Designing a helical minibinder against CheW

The site on chemotaxis protein CheW, here from an unclassified Armatimonadota bacterium, poses a mixed chemical problem. Its strands and loops present leucine, isoleucine, proline and phenylalanine side chains, with charged groups and exposed backbone close by. A binder has to cover the greasy surface while leaving those polar groups either a partner or access to water. The structures and binding effects described here are all model predictions, so experiments might show something different.

The target sequence, which may be one domain of the protein: MTEVATTTDELQLVVFRLADEEFAVEVGQVQEIVEMLAITRLPRAPHFIKGIINLRGKILPVIDLRERLGLPEQCTEAQRIVITRLEDQSVGMIVDAVTEVLRIPQATIEPPPQMVSDVSGAYLRGIGRLDGRLLILMDLTKVLSTEDAEALVAQPGGSESSNNDGG

The starting design, a 68-residue minibinder: HLTVKEARRIFVRRWATFLDQLQRFYKRLAKGEVEDPEAELARIVAENTDPMEQALSDWQAAVRAARQ

The predicted pose of the binder on its target:
């Protein structure tokens, strides 16, 4: 049964933008997507928490995914909060835009290059090409557990042929 | 030494404790039962920040160790 694996997992993805890059996450990791809400800053909170929001009476912590990944922050009208689940807890993640939901065969997803995998391999699941666009598939549940995910962004060349970092 | 599963569970427990304390704080605030909201919120955050940072660090270390 050699062909069973190619069609067992068709991925349904939520595509979102952080800075000038397109990212994707499996729909199953997304509880809902809401417009930007007022974020209440928490003084001296853990470094990965930007603040909290009040979503219909529920208090949810918010993480700035751009900051977590070392990407430049933008303030646009297209910003959204993607609500995801970390085990049995809800957490919000700020993105610069949510652009589409699409369905793609898993075979379209390629493993990331070795250098990228070594630095951010915990949360980066693969790279998809779609009509000349590059989609970075990630696992939101691993963004917090990855020690130093910003190194991927610090090397915008994305290639192993250029310098390794701008540092 | 903690396994990845144990370390993740501890972090999630700390996270849940923090959220529960925040939810209870805001409920009391809505009832006008909080004399100094800024001080109480700061206390809740201060009590939970170091435990959460430590639990996150432990979880990351467990993940690193398991990859070896």
């Amino acid at each position: 049964m050699t062909e069973v694996a190619t069609t067992t997992d068709e991925l349904q993805l939520v595509v979102f933008r952080l800075a000038d890059e397109e990212f994707a996450v499996e729909v199953g990791q997304v509880q809902e997507i809401v417009e930007m809400l007022a974020i209440t800053r928490l003084p001296r909170a853990p470094h990965f928490i930007k603040g909290i929001i009040n979503l219909r009476g529920k208090i949810l912590p918010v993480i700035d995914l751009r900051e977590r990944l070392g990407l430049p922050e933008q303030c646009t009208e297209a910003q959204r909060i993607v609500i995801t689940r970390l085990e049995d807890q809800s957490v919000g993640m700020i993105v610069d835009a949510v652009t589409e939901v699409l369905r793609i065969p898993q075979a379209t997803i390629e493993p990331p290059p070795q250098m990228v995998s070594d630095v951010s391999g915990a949360y980066l699941r693969g790279i998809g090409r779609l009509d000349g666009r590059l989609l970075i598939l990630m696992d939101l549940t691993k963004v917090l557990s990855t020690e130093d995910a910003e190194a991927l962004v610090a090397q915008p060349g994305g290639s192993e042929s250029s310098n390794n970092d701008g540092g | 030494h903690l396994t990845v599963k144990e370390a993740r569970r501890i972090f999630v427990r700390r996270w849940a404790t923090f959220l529960d304390q925040l939810q209870r704080f805001y409920k009391r605030l809505a009832k006008g039962e909080v004399e100094d909201p800024e001080a109480e919120l700061a206390r809740i955050v201060a009590e939970n920040t170091d435990p959460m940072e430590q639990a996150l660090s432990d979880w990351q270390a467990a993940v690193r160790a398991a990859r070896q």

Two binder helices meet the target. The first lays Phe11, Trp15 and Leu19 across a patch that includes the target's Phe48, Pro61 and Leu86. The second follows the target's loop from Leu42 to Phe48 and reaches its stretch from Leu144 to Glu147. Each design is made from the best design so far and compared with it.

The first swap, L41M in the second helix, is predicted to be neutral. Leucine and methionine both rest against the target's Leu42, which suggests that either medium-sized hydrophobic side chain will serve. A salt bridge also appears between binder Arg9 and target Glu87, without evident benefit. The binder keeps Leu41.

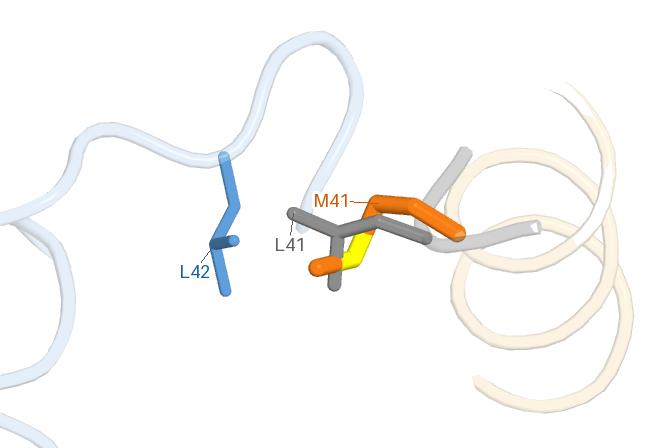
L41M beside target Leu42, with the old side chain in gray, the new one in orange and the target in blue. These views use one predicted model apiece and draw its polar contacts as dashes; the text goes by what most predictions agree on, which may be fewer bonds.

With L19M, in the first helix, predicted binding is much stronger. Both side chains lie against the target's Pro61, and the only other change is that binder Phe18 leaves target Leu42, so the contacts do not explain the gain. Branched leucine may simply fit this spot awkwardly. This becomes the best design so far, and Met19 is carried forward.

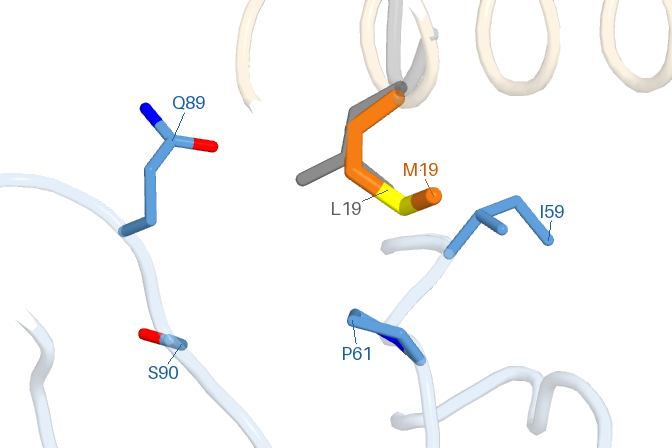
L19M with target Ile59, Pro61, Gln89 and Ser90.

The combination Y26L/A42V/V45A/R67K scores far below the best design so far. Binder Tyr26 spans target Ile52 and Ile59, whereas leucine reaches only Ile59. Shrinking binder Val45 trades target Leu42 and Ala45 for Arg44, the new Val42 meets target Pro43, and Lys67 retains only a graze of target Ala122. Thinner hydrophobic coverage is a plausible cause, but no swap is isolated, and all are dropped.

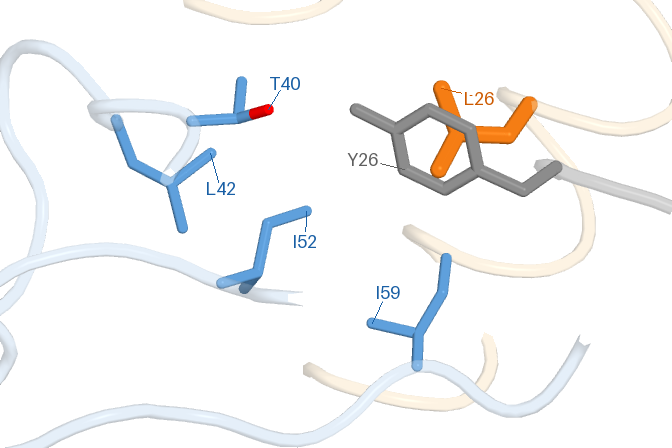
Y26L with target Thr40, Leu42, Ile52 and Ile59.

R9L, in the first helix, leaves predicted affinity about where it was. The arginine only brushes the target's Glu87, while leucine settles against it. A hydrocarbon has little to offer a carboxylate, which may be why the closer contact earns nothing. The binder keeps Arg9.

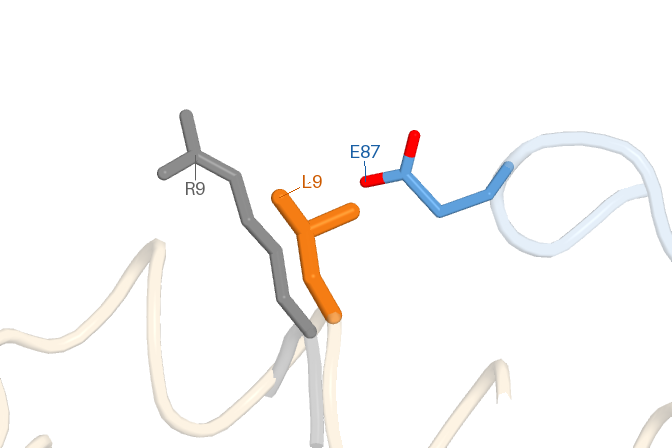
R9L beside target Glu87.

A42E, in the second helix, scores level with the best design so far. Alanine has no stable partner here, and glutamate only skims the target's Arg44. The charges are complementary, but no salt bridge forms, and the swap is not kept.

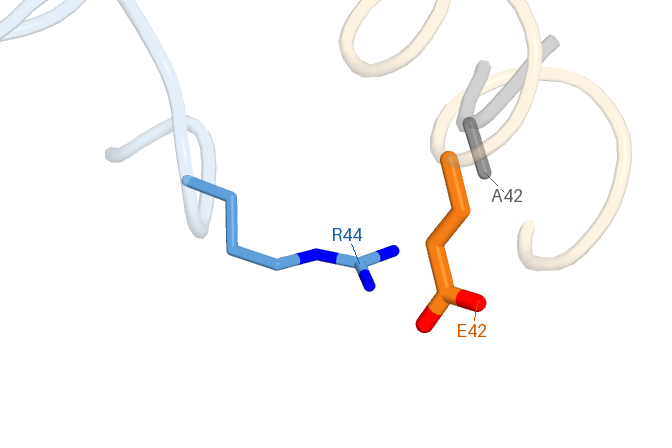
A42E beside target Arg44.

For R9N/A16L/L56G/R64K, predicted affinity falls sharply. The design cannot be placed reliably on the target, so only the old contacts offer clues. Binder Leu56 covers target Phe48 and Leu144, Ala16 sits against target Gln89, and Arg64 pairs with target Glu147. Glycine removes a hydrophobic side chain and tends to destabilize helices, making L56G a reasonable suspect, though the other swaps could contribute. None is kept.

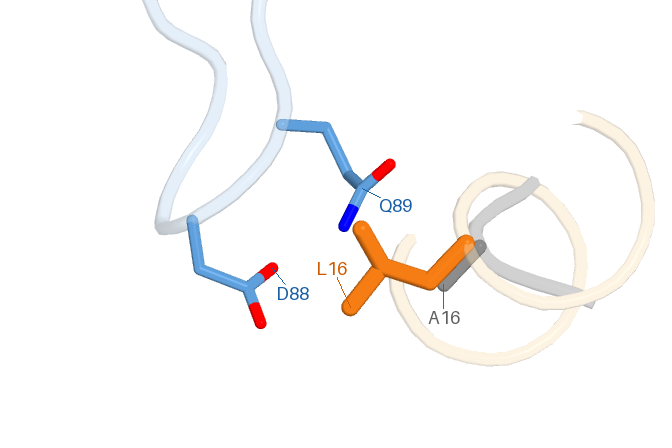
A16L near target Asp88 and Gln89, with the variant laid onto the earlier design's pose.

F11W/V12I/W15E/R67T also underperforms heavily in silico and is set aside, with no dependable binding mode. Before the swaps, binder Phe11 and Trp15 share the target's Phe48 and Leu144, and Val12 leans on its Leu86. Glutamate would bring a charge into this greasy patch, and tryptophan at position 11 might crowd it, but their effects cannot be separated.

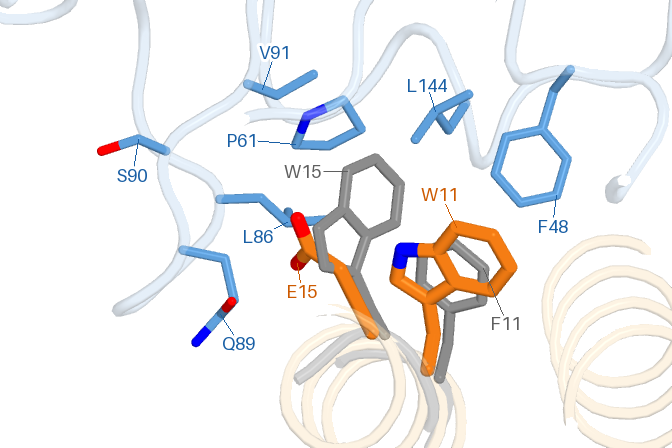
W15E and F11W laid onto the earlier design's pose, near target Phe48, Pro61, Leu86 and Leu144.

R8N/W15Y/L41V/E53S is predicted to be strongly deleterious, and its position on the target is uncertain. Every swap alters an existing contact: binder Arg8 with target Glu87, Trp15 with the hydrophobic patch, Leu41 with target Leu42, and Glu53 with target His47. Serine is probably too short to reproduce the glutamate's hydrogen bonds, although that is only one candidate cause. The design is discarded.

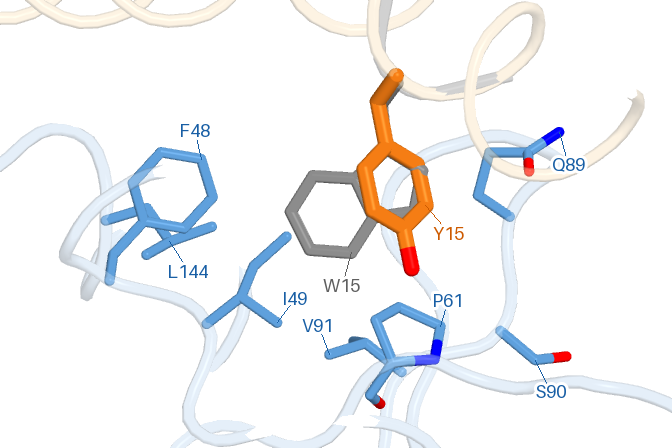
W15Y laid onto the earlier design's pose, near target Phe48, Pro61, Val91 and Leu144.

W15L/Q23N/L29K/A46D outperforms the best design so far in silico. Binder Leu15 keeps the target's Pro61 and Gln89 but gives up its Phe48, Val91 and Leu144. Binder Asn23 still touches target Ile59, without the glutamine's backbone hydrogen bonds, and position 29 stays out of contact. In return, binder Asp46 forms a salt bridge with target Arg44, Met19 extends to target Ile52 and Leu60, and Phe18 reaches target Pro46. The charge pair and the repacking may outweigh the losses, though no single swap can take the credit. All four are carried forward.

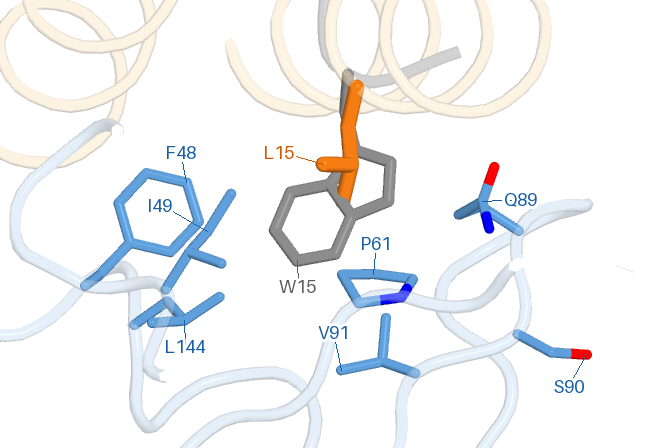
W15L with target Phe48, Pro61, Gln89, Val91 and Leu144.

On that background, R8N/F11R/L41Y/E53D gives much weaker predicted binding and is dropped. No trustworthy complex emerges to inspect. Arginine would put a charge where binder Phe11 covers target Phe48, Leu86 and Leu144, and aspartate would shorten the reach toward target His47. Either could matter, as could the other two swaps.

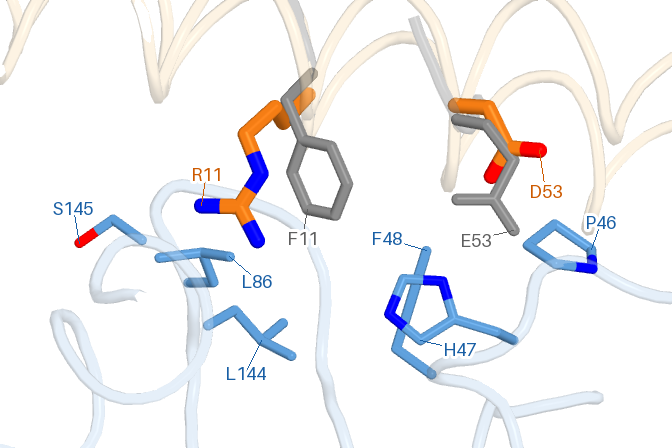
F11R and E53D laid onto the earlier design's pose, near target Pro46, His47, Phe48 and Leu86.

A42E comes up again, now alongside the binder's Asp46, and is predicted to be neutral. As before, glutamate makes only glancing contact with target Arg44, where alanine has nothing steady. Position 42 seems poorly placed to engage that charge, and it remains alanine.

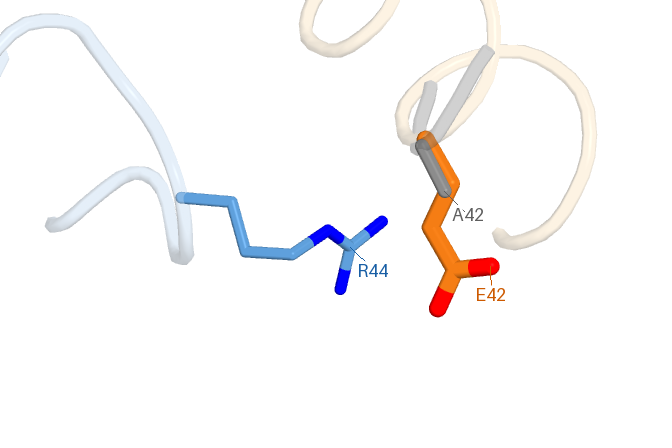
A42E and the target's Arg44.

K5R makes no appreciable difference in silico. Near the start of the first helix, neither lysine nor arginine holds a contact with the target, and the charge is unchanged. The binder keeps Lys5.

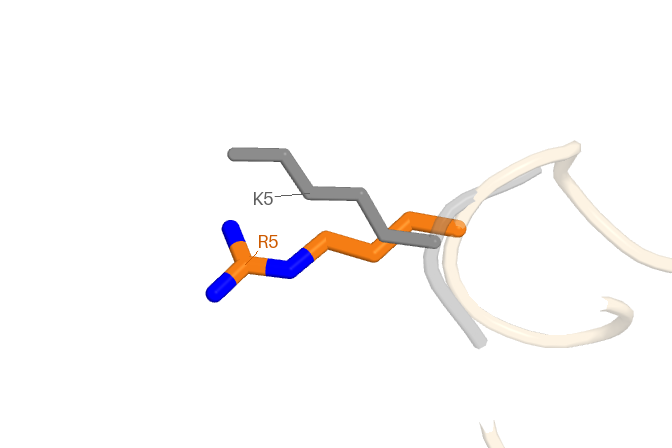
K5R, with no target residue close enough to be drawn.

M19T scores about the same as the best design so far. Methionine touches the target's Ile52, Leu60 and Pro61, while threonine touches its Pro61 and Gln89. Other contacts shift too: binder Leu22 leaves target Ile52, and binder Asn23 gains a hydrogen bond to the backbone of target Ile59. Such exchanges may offset the smaller side chain. Met19 stays in the binder.

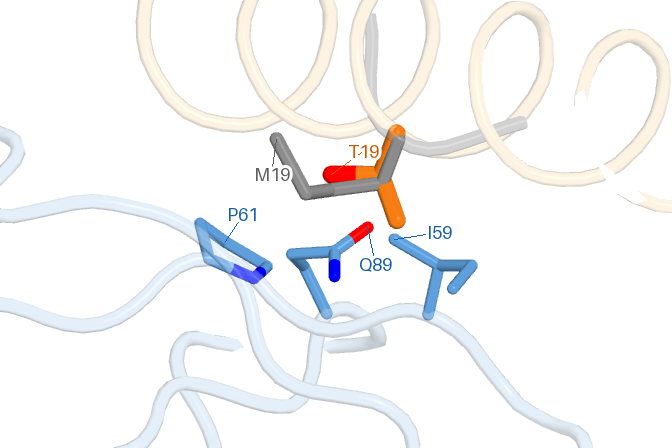
M19T near target Ile59, Pro61 and Gln89, with the old binder laid onto the new pose.

Predicted affinity falls steeply with F11Y/V12K/M19T/E53V, which has no reliable placement and is not kept. Since M19T is tolerated alone, suspicion shifts to the other swaps or their combination. They add a hydroxyl near target Phe48, put a charge beside target Leu86, and remove the carboxylate that engages target His47.

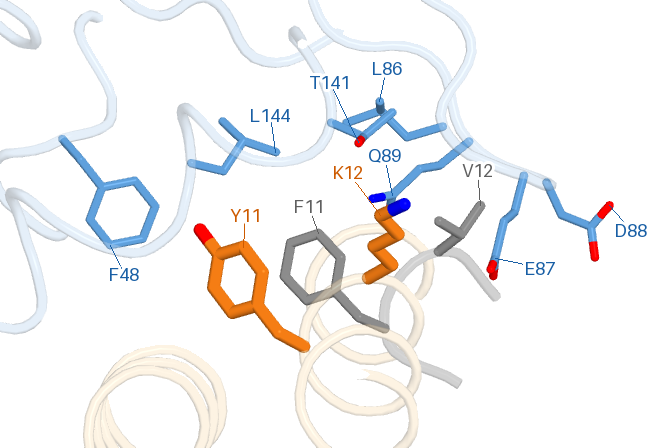
V12K and F11Y with target Phe48, Leu86, Glu87 and Leu144.

M19N is predicted to be neutral. Asparagine keeps the target's Pro61, loses its Ile52 and Leu60, and hydrogen bonds to its Gln89. Binder Asn23 again finds the backbone of target Ile59. Polar contacts can apparently stand in for hydrophobic ones here, so methionine's earlier advantage over leucine is unlikely to reflect a need for a long greasy side chain. Methionine is retained.

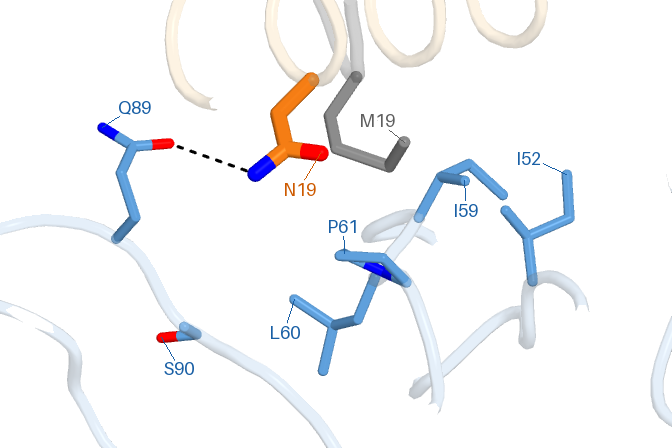
M19N with target Ile52, Ile59, Leu60, Pro61 and Gln89.

With D46E, predicted binding is essentially unchanged. The aspartate's salt bridge to target Arg44 disappears, and the longer glutamate finds no lasting partner. This suggests the bridge is worth little, as is common for ion pairs near water, and it cautions against crediting A46D for the earlier gain. The binder keeps Asp46.

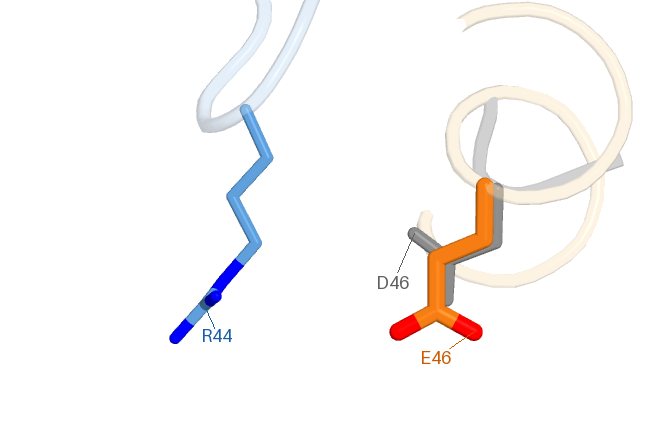
D46E beside target Arg44.

E53F, in the second helix, scores below the best design so far. Glutamate lies against the target's Pro46 and His47 and hydrogen bonds to both the backbone and side chain of that histidine. Phenylalanine still touches the histidine but cannot make those bonds, which probably accounts for the decline. Glu53 stays in the binder.

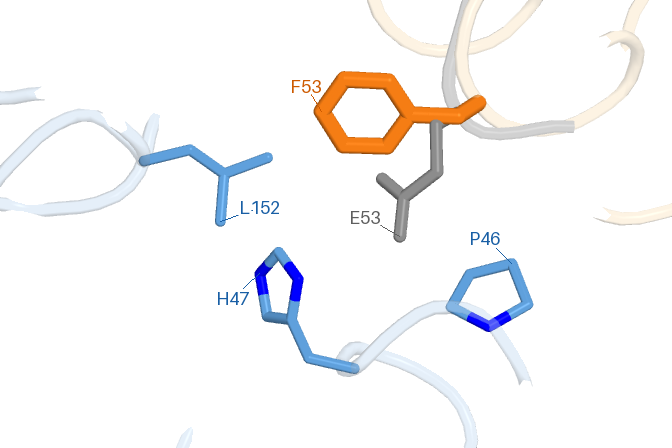
E53F with target Pro46, His47 and Leu152.

Predicted affinity holds steady with R8A. Alanine abandons the arginine's salt bridge to target Glu87, and binder Phe11 and Trp59 both lose touch with target Leu86. This charge pair also appears dispensable, but with nothing gained the binder keeps Arg8.

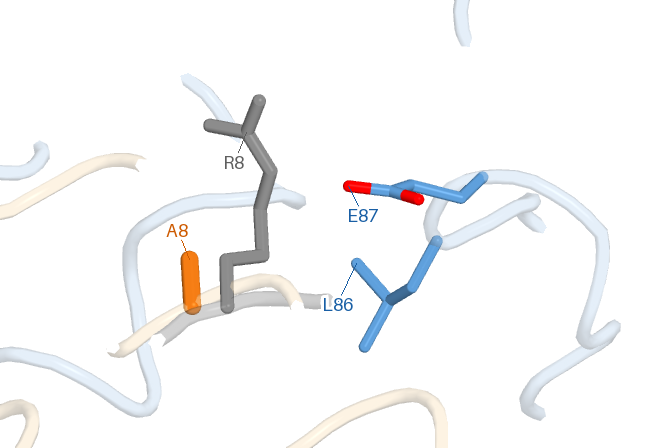
R8A with target Leu86 and Glu87.

W59R, in the second helix, is predicted to be strongly deleterious. Tryptophan rests on the target's Leu86 and Ser145. Arginine keeps the serine and hydrogen bonds to its backbone, but loses the leucine. Elsewhere, binder Phe11 also leaves target Leu86, and binder Glu53 loses its bond to the backbone of target His47. Because R8A sheds the same leucine contacts harmlessly, the likelier cause is a charge replacing a broad ring beside the hydrophobic patch, or the disturbance at the histidine. The swap is rejected.

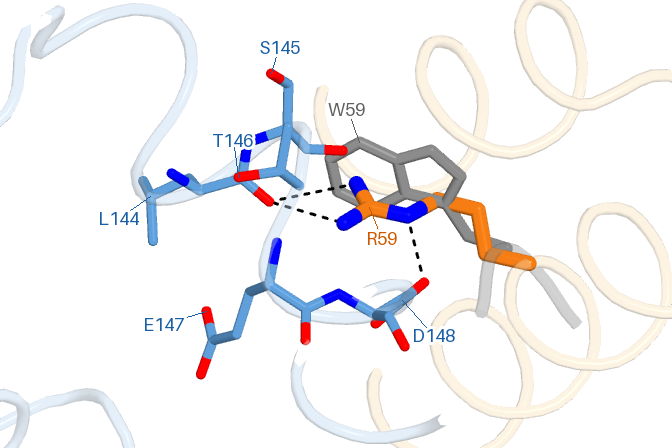
W59R near target Leu144, Ser145, Thr146 and Glu147, with the old binder laid onto the new pose.

The best design overall carries W15L/L19M/Q23N/L29K/A46D. Its predicted binding is much stronger than that of the starting design, and its interface is modelled with confidence.

Its sequence: HLTVKEARRIFVRRLATFMDQLNRFYKRKAKGEVEDPEAELARIVDENTDPMEQALSDWQAAVRAARQ

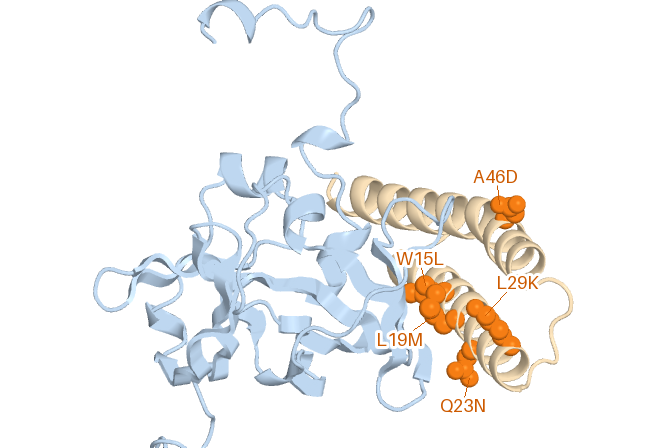
The whole final complex, with the target pale blue, the binder pale orange and the side chains that differ from the start as orange spheres.

The predictions favor a binder that covers the target's Phe48, Leu86 and Leu144 with uncharged, hydrophobic side chains, here Phe11, Val12, Met52, Leu56 and Trp59, and that offers glutamate at position 53 to hydrogen bond with the target's His47. Single swaps support binder Trp59 and Glu53 directly. The case for the others rests on their contacts or on grouped swaps, as does the case for keeping bulk at binder Tyr26 and Val45.

Around the target's Pro61, the predictions allow more freedom. Binder position 19 favors methionine over the starting leucine, yet threonine and asparagine do about as well as methionine in the later background. Leucine suffices at position 15, at least with its accompanying swaps. Salt bridges to the target's Arg44 and Glu87 each look optional. The changes to avoid are putting charge in or beside the hydrophobic patch, trimming several packing side chains at once, and trading the hydrogen bonds to the target's His47 for hydrophobic bulk.